The surface at stake is one face of a small bacterial signaling domain, where exposed greasy side chains from strands sit beside charged loops and helix ends. The target is a response regulatory domain-containing protein from unclassified Ignavibacteria. Domains of this family typically act as switches, turned on by phosphorylation of an aspartate. The binder is a 94-residue minibinder that lays two helices across this face. Every structure and every change in binding described here is computed by a model judging predicted interfaces, and none has been measured.

Target sequence: MNILIVDDSPQIRINLKKFLSEIKGINVSGEAESSGDAVELINKIKPELIILDVELKNSSGFDVLKYVKKNMHSIVIMFTNHSSGYKNKAQAERADFFFDKTTELDKLLTTIKDLI

Starting binder sequence: SNSKYKELEKAPDKIYDALKKALKKNDKTLKIKLDLELEINGKKVKVPFEAEVDLSGYPFLDESEAEFVTQLQTVKLKLKLIKKIKKLEKKLNQ

Predicted structure:
Amino acid sequence: MNILIVDDSPQIRINLKKFLSEIKGINVSGEAESSGDAVELINKIKPELIILDVELKNSSGFDVLKYVKKNMHSIVIMFTNHSSGYKNKAQAERADFFFDKTTELDKLLTTIKDLI
Amino acid sequence: SNSKYKELEKAPDKIYDALKKALKKNDKTLKIKLDLELEINGKKVKVPFEAEVDLSGYPFLDESEAEFVTQLQTVKLKLKLIKKIKKLEKKLNQ
């Protein structure tokens, strides 16, 4: 399963890669910090799953979500701070899952394991 | 090319509704049978899809838990369907 990580925090991307490397059958195929870079990389690598932050470098993760839902079949897991403010919009725009960075890392990881 | 699977997006909604109903009734299994007609590489292709979902591990869920389990099973079935479509696409390109 090829995974793209979209988050503007290098520390979050490093930690996610560390935890995901312990899951057999996972490959982190790319990383992006902005919506524009994410869309470009999505077209190139066609990831099966995208871990997507809402607040990106000078851009919004919702732009990536909209692009994917119109053009791709990738599973989108929103993984973000301030989750209470974004949950309704993520649901309305049909994110596949939505998890809080502060409290739901384990649920993110178990969900990914269950999708393999 | 990327929009060729638009009907695939409607299949998850049908799957989701069936799963939600089965969980509300506390059913132990759900058999899903779909006959999709998709356009793959300019060709209309019939894609039969059958799956059996084991629900016996999810008795008496609250609404939030039932919603999460429903979504998880829906996405798992979507991934199986996408894998099937990719195999058909590869055969049609040969």

In the starting model, the binder's second helix covers the greasy center. Its Phe68 touches the target's Phe97, Phe99 and Lys107, while Leu72, Val75 and Leu79 spread over Ile75, Phe97, Asp114 and Leu115. Gln71 hydrogen-bonds to the backbone of Asp96. On the first helix, Asp13 forms a salt bridge with the target's Arg94, and Tyr5 and Leu8 rest on His73. This is the first working design.

What happens if the greasy center gets a bigger ring, with V75F, alongside E67R and K86V? The variant is strongly disfavored by the calculation, and the working design stays. Val75 touches the target's Ile75, Phe97 and Leu115; Phe75 lands on Phe19, Asp106 and Leu109 because the whole binder settles elsewhere. The larger ring may not fit the original site, though the three edits are not separated.

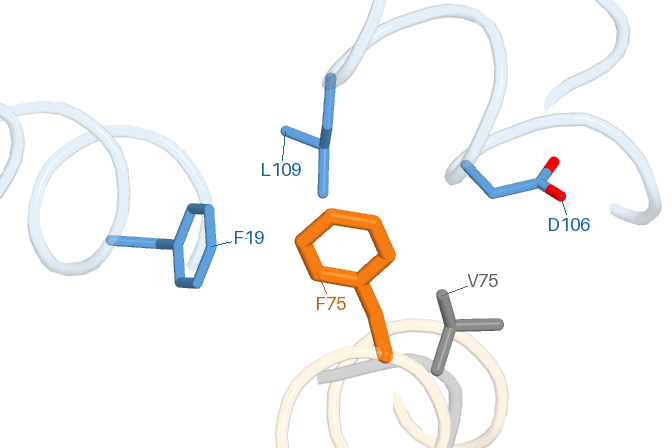
V75F in close-up, with the old side chain gray, the new one orange and the target's Phe19, Asp106 and Leu109 blue; the old binder is laid onto the new pose. Each close-up shows one of several predicted models, with close polar atoms joined by dashes; a bond that most other predictions lack is treated as absent in the text.

Could a polar side chain serve at the edge, with Y5Q joined by E67T and K86N? Predicted binding is weaker, so the working design is kept. Tyr5 lies against the target's His73, whereas Gln5 touches Lys70 and hydrogen-bonds to His73 and to the backbone of Met72. Those new bonds may not repay the lost aromatic contact.

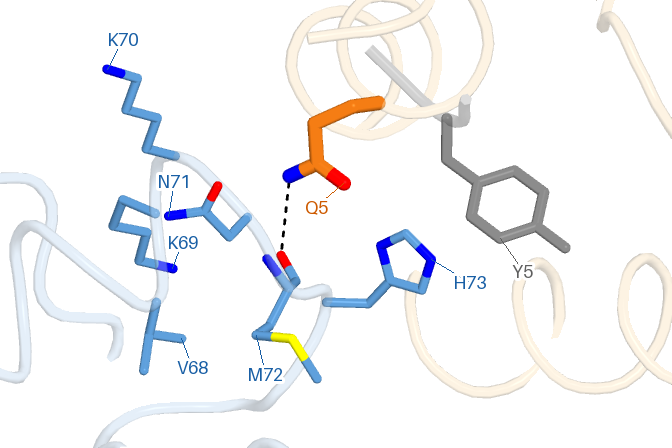
Y5Q in close-up, with the target's Val68, Lys69, Lys70, Asn71, Met72 and His73.

Now trim one greasy side chain and swap one positive charge for another: N2P, L8V and K78R. Does the balance shift? Predicted binding is essentially unchanged, and nothing is carried forward. Val8 loses Leu8's contact with the target's His73, while Arg78 gains a salt bridge with Asp96, though it still sits near the like-charged Lys69. The gain may offset the loss.

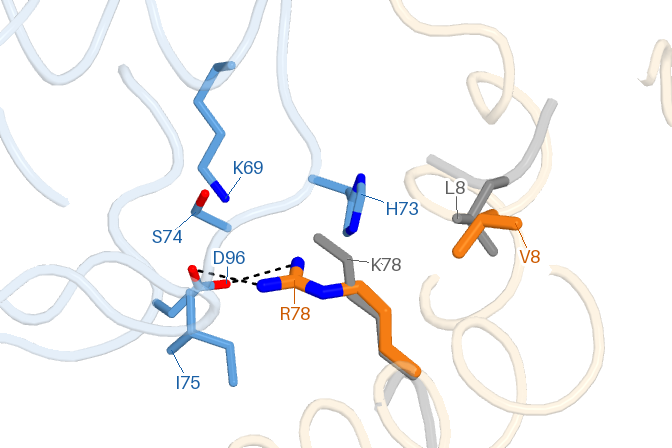
K78R and L8V in close-up, with the target's Lys69, His73, Ser74, Ile75 and Asp96.

How much can position 8 shrink? L8A is tried with N2H and E67K. This variant comes out far behind in the prediction, leaving the working design in place. Ala8 no longer reaches the target's His73, and the salt bridge from the unedited Asp13 to Arg94 disappears too. Losing that charge pairing is a plausible part of the cost, but no single edit can be blamed.

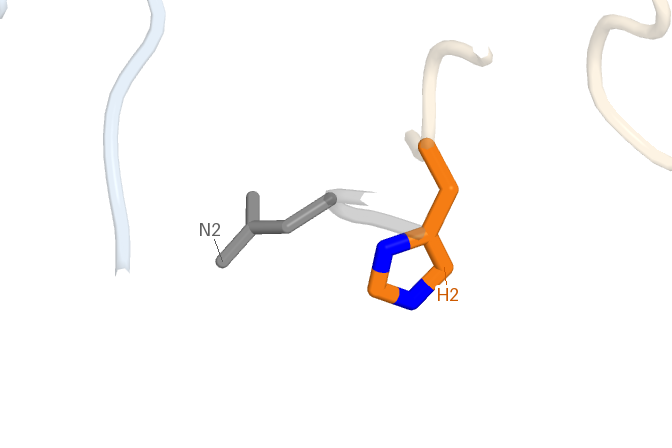
N2H in close-up, with the old binder laid onto the new pose and no target residue near enough to be drawn.

Can a charged side chain replace an aromatic one in F68R, made together with L72I and L79M? The set is predicted to be neutral, so the working design stands. Phe68's contacts with the target's Phe97, Phe99 and Lys107 give way to Arg68's hydrogen bond with Thr111 and salt bridge with Asp114. Ile72 still touches Phe97, and Met79 still touches Ile75. The new polar bonds may compensate for the lost aromatic contact.

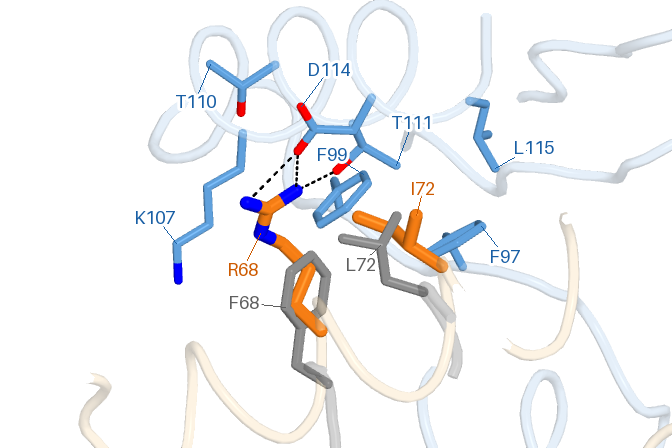
F68R and L72I in close-up, with the target's Phe97, Phe99, Lys107, Thr110, Thr111, Asp114 and Leu115.

What if the center receives a ring with a hydroxyl, V75Y, while Y5Q and Q71R change its surroundings? The calculation strongly disfavors this variant, which is set aside. Again the binder moves: Tyr75 meets the target's Phe19, Asp106 and Leu109, and Arg71 bonds to the backbone of Thr102 rather than that of Asp96. As with Phe75, the added size may be hard to house at the original site.

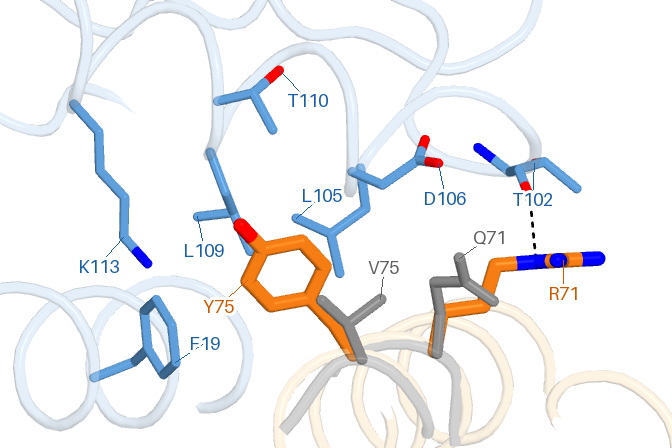
V75Y and Q71R in close-up, with the old binder laid onto the new pose and the target's Phe19, Thr102, Leu105, Asp106, Leu109, Thr110 and Lys113.

Does a smaller greasy side chain suffice at position 68? F68L is tested with L8A and E9R. Predicted binding is much reduced, and the working design remains. The model does not settle on a dependable placement, so the new contacts cannot be read. What is at risk is Phe68's aromatic contact and Leu8's hold on the target's His73; how the loss divides is unknown.

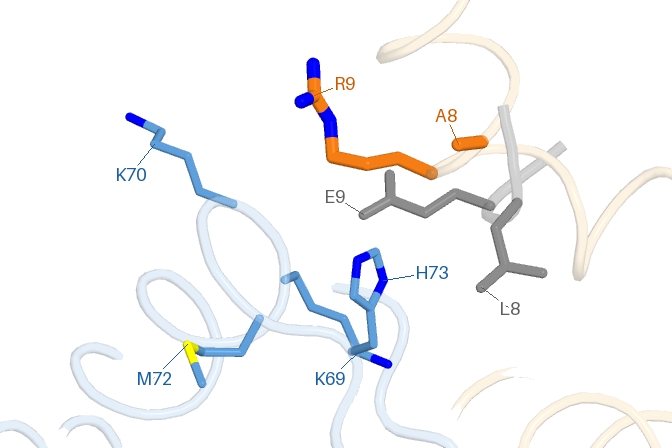
E9R and L8A in close-up, with the target's Lys69, Lys70, Met72 and His73.

Would a still larger ring do better? F68W comes with N2E, D13E and K78Q. The variant falls far behind in the prediction and is not kept. Trp68 holds the target's Phe97, Phe99 and Lys107 and adds Thr110 and a hydrogen bond to Thr111. Yet Glu13, with the same charge as Asp13, loses the salt bridge to Arg94, and Gln78 loses contact with Ile75. Extra ring contact apparently cannot cover those losses.

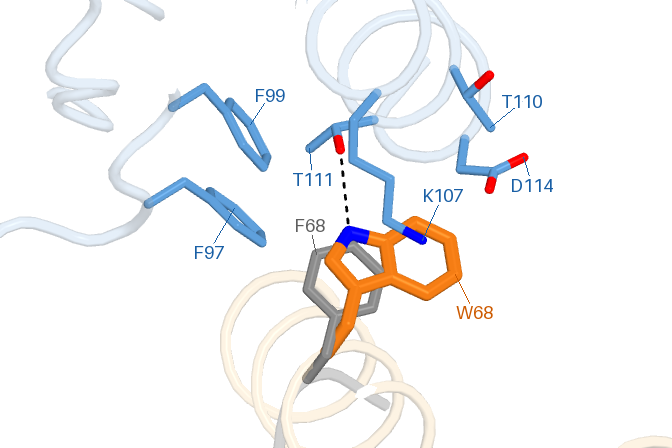
F68W in close-up, with the target's Phe97, Phe99, Lys107, Thr110, Thr111 and Asp114.

Next, a positive charge enters the greasy center: V75K, with F68M and L79Y. Can the site take it? This is predicted to be strongly deleterious, so the working design carries on. No reliable placement emerges. Val75 had touched the target's Ile75, Phe97 and Leu115, a greasy setting where a lysine's charge is probably costly, though all three edits alter this patch.

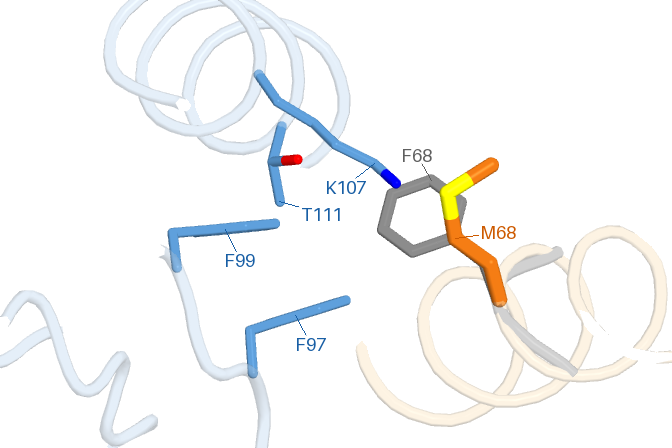
F68M in close-up, with the variant laid onto the earlier design's pose and the target's Phe97, Phe99, Lys107 and Thr111.

Is Gln71's polarity needed, or would grease do? Q71L is made with L8R and L72V. Predicted binding is far weaker, and the working design is retained. The model's placement is again too uncertain to interpret. Leucine's side chain cannot make Gln71's hydrogen bond to the backbone of the target's Asp96, which may contribute to the loss.

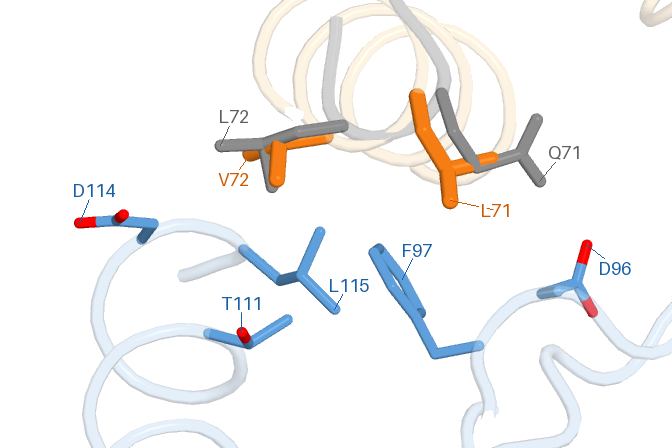
L72V and Q71L in close-up, with the target's Asp96, Phe97, Thr111, Asp114 and Leu115.

Suppose position 71 is cut back instead, as Q71A, with F68M and L79M. How does that fare? It comes out far behind in the prediction, and the working design holds. Ala71 only grazes the target's Asp96 and Phe97, without the hydrogen bond. Met68 keeps Phe97 and Phe99 but drops Lys107. A new salt bridge from Glu9 to Lys69 evidently does not make up the difference.

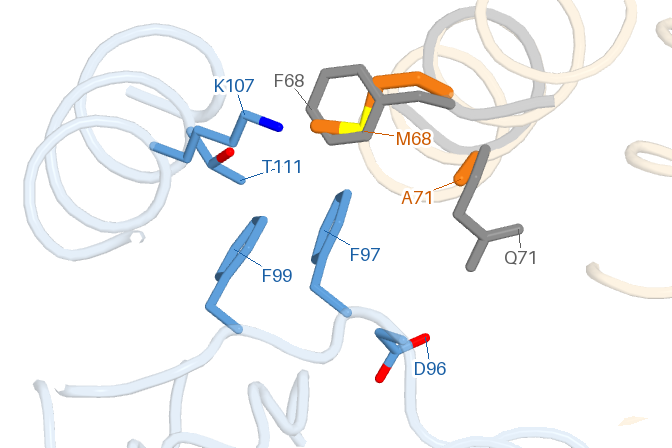
F68M and Q71A in close-up, with the target's Asp96, Phe97, Phe99, Lys107 and Thr111.

What about a smaller, more polar ring, F68H, alongside E7V, K78R and L88I? Predicted binding is improved, and all four edits enter the working design. His68 keeps the target's Phe97, Phe99 and Lys107 and adds Thr111, while Arg78 forms a salt bridge with Asp96. A ring that is both aromatic and polar may suit this mixed site, but the credit is shared.

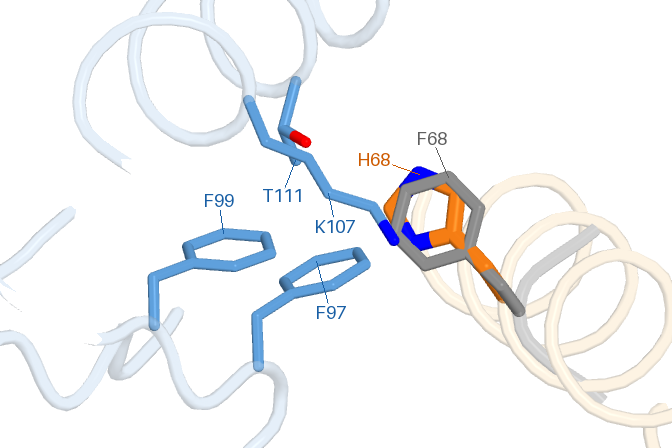
F68H in close-up, with the target's Phe97, Phe99, Lys107 and Thr111.

Can reshaping greasy side chains, mostly away from the target, matter? The edits are I15M, I40L and I82V. The variant comes out ahead in the prediction, and all three are carried forward. Met15 and Leu40 touch nothing on the target; Val82 rests more firmly on His73 than Ile82 did. The unedited Glu9 also gains a salt bridge with Arg94, an opposite-charge pairing that may help.

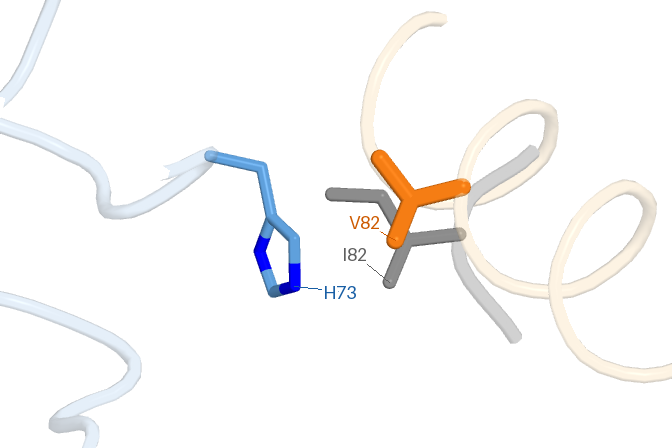
I82V in close-up, with the target's His73.

With Glu9 and Arg78 now in salt bridges, what follows from E9L and R78A, made with L79Y? The calculation strongly disfavors them, and the working design is unchanged. Both bridges vanish, to the target's Arg94 and Asp96 respectively. Tyr79 reaches Met1, Glu48 and Ile75 and hydrogen-bonds to Glu48, but the added contacts seem unable to replace the lost charge pairs.

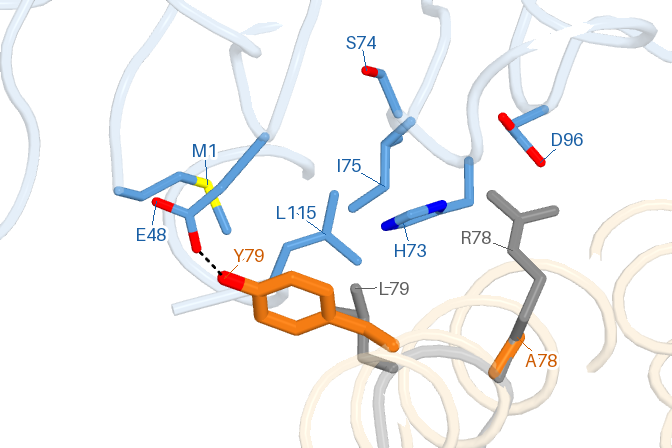
L79Y and R78A in close-up, with the target's Met1, Glu48, His73, Ser74, Ile75, Asp96 and Leu115.

Might longer reach and a larger ring strengthen the center, through Q71R and L72Y, with N2A? Predicted binding is much weaker, so none is adopted. Arg71 bonds to the backbone of the target's Ala95 instead of Asp96. Tyr72 keeps Phe97, Asp114 and Leu115 and adds a bond to Asp114's backbone, while Lys76 loses its own bond there. These contacts do not account for so large a drop.

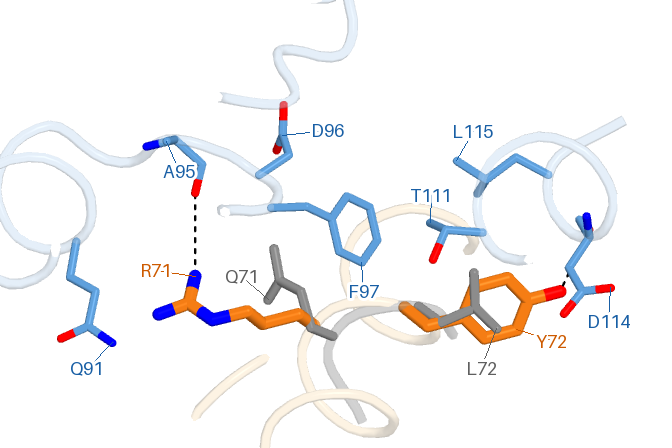
L72Y and Q71R in close-up, with the target's Gln91, Ala95, Asp96, Phe97, Thr111, Asp114 and Leu115.

Two prolines trade places with other residues in P12E and K80P, joined by N93S. Does that help? The set is predicted to be beneficial and joins the working design. The contacts do not explain why: Glu12 sits near the like-charged Asp96 of the target, Pro80 and Ser93 touch nothing there, and Leu79 loses Ile75.

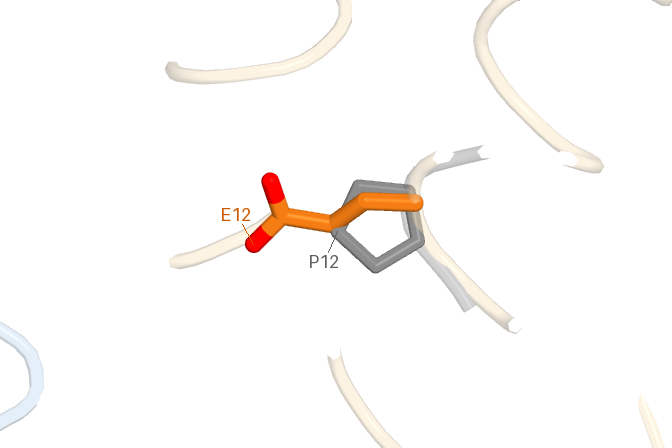
P12E in close-up, with no target residue near enough to be drawn.

What becomes of the charged edge under E9R and D13N, with N2Q and Q71K? Predicted binding is reduced, and the working design stays. Arg9 now faces the target's Arg94, like against like, and Asn13 makes no salt bridge with it. Lys71 keeps Phe97 but loses the hydrogen bond to Asp96's backbone. Removing negative charge beside Arg94 is a likely contributor.

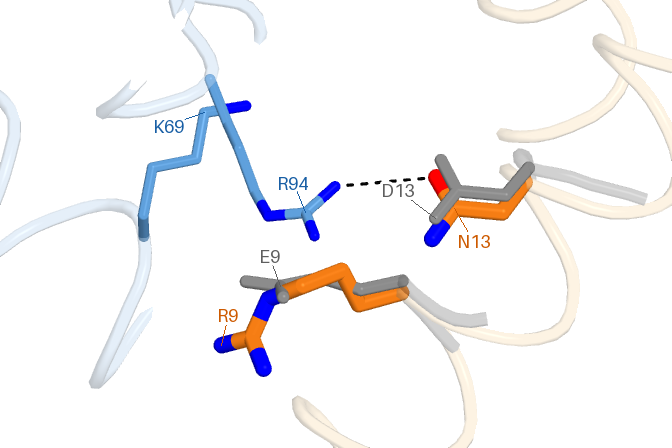
E9R and D13N in close-up, with the target's Lys69 and Arg94.

Finally, could arginine now serve at position 68? H68R is tried with A18M and R78K. The variant is far behind in the prediction and is not adopted. Arg68 bonds to the target's Thr111 and Asp114, and Lys78 keeps the salt bridge with Asp96. Glu12 even gains one with Arg94. On contacts alone, this large loss remains unexplained.

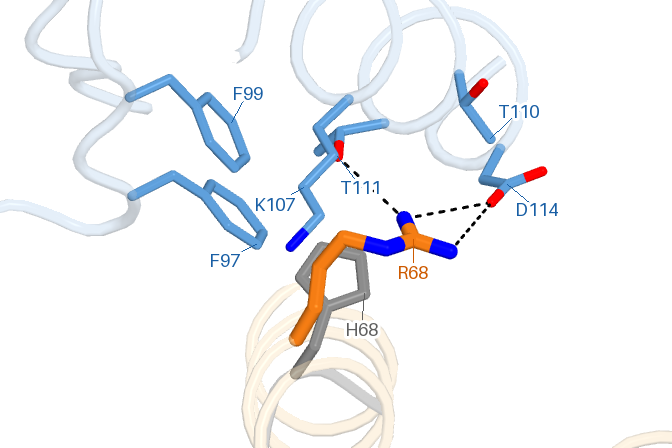
H68R in close-up, with the target's Phe97, Phe99, Lys107, Thr110, Thr111 and Asp114.

The overall best is therefore the design completed by P12E, K80P and N93S, built on the two earlier sets that were carried forward. Its predicted binding is far stronger than the starting design's, and the model is confident of its interface.

Final binder sequence: SNSKYKVLEKAEDKMYDALKKALKKNDKTLKIKLDLELELNGKKVKVPFEAEVDLSGYPFLDESEAEHVTQLQTVKLRLPLVKKIKKIEKKLSQ

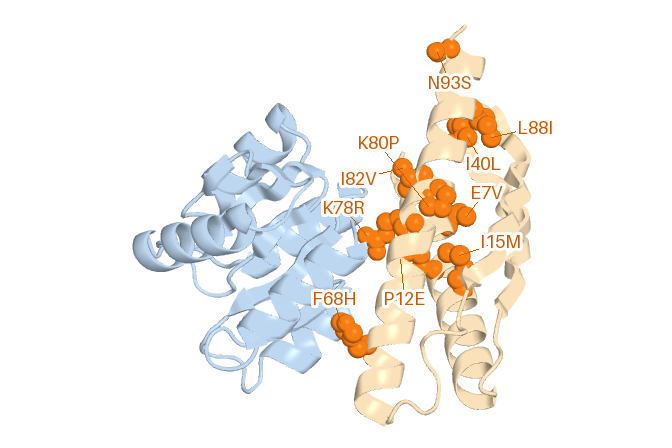
The whole final complex, with the target pale blue, the binder pale orange and the side chains that differ from the start shown as orange spheres.

What does this target want from a binder? The predictions favor a compact greasy side chain at position 75, against the target's Ile75, Phe97 and Leu115; every variant with Phe, Tyr or Lys there falls far behind. Position 72 also favors grease: Leu serves well and Ile appears in a neutral set, while Val and Tyr appear only in losing ones. Gln71 looks worth keeping for its bond to Asp96's backbone, since all sets replacing it lose.

At position 68, His belongs to a winning set. Arg is neutral in one setting and far behind in another, so polar bonds alone are no guarantee. Around the target's Arg94, the predictions favor negative charge: Asp at 13, where neither Glu nor Asn keeps the bridge, and Glu at 9. Arg78 suits Asp96, and Tyr5 and Val82 suit the neighborhood of His73.

The things to avoid are bulk or charge at position 75, positive charge facing Arg94, and trading established contacts for new ones on the assumption that more is better. Most edits were tested together, so these are leanings, not isolated effects, and the gain that came with P12E, K80P and N93S still lacks an explanation in the contacts.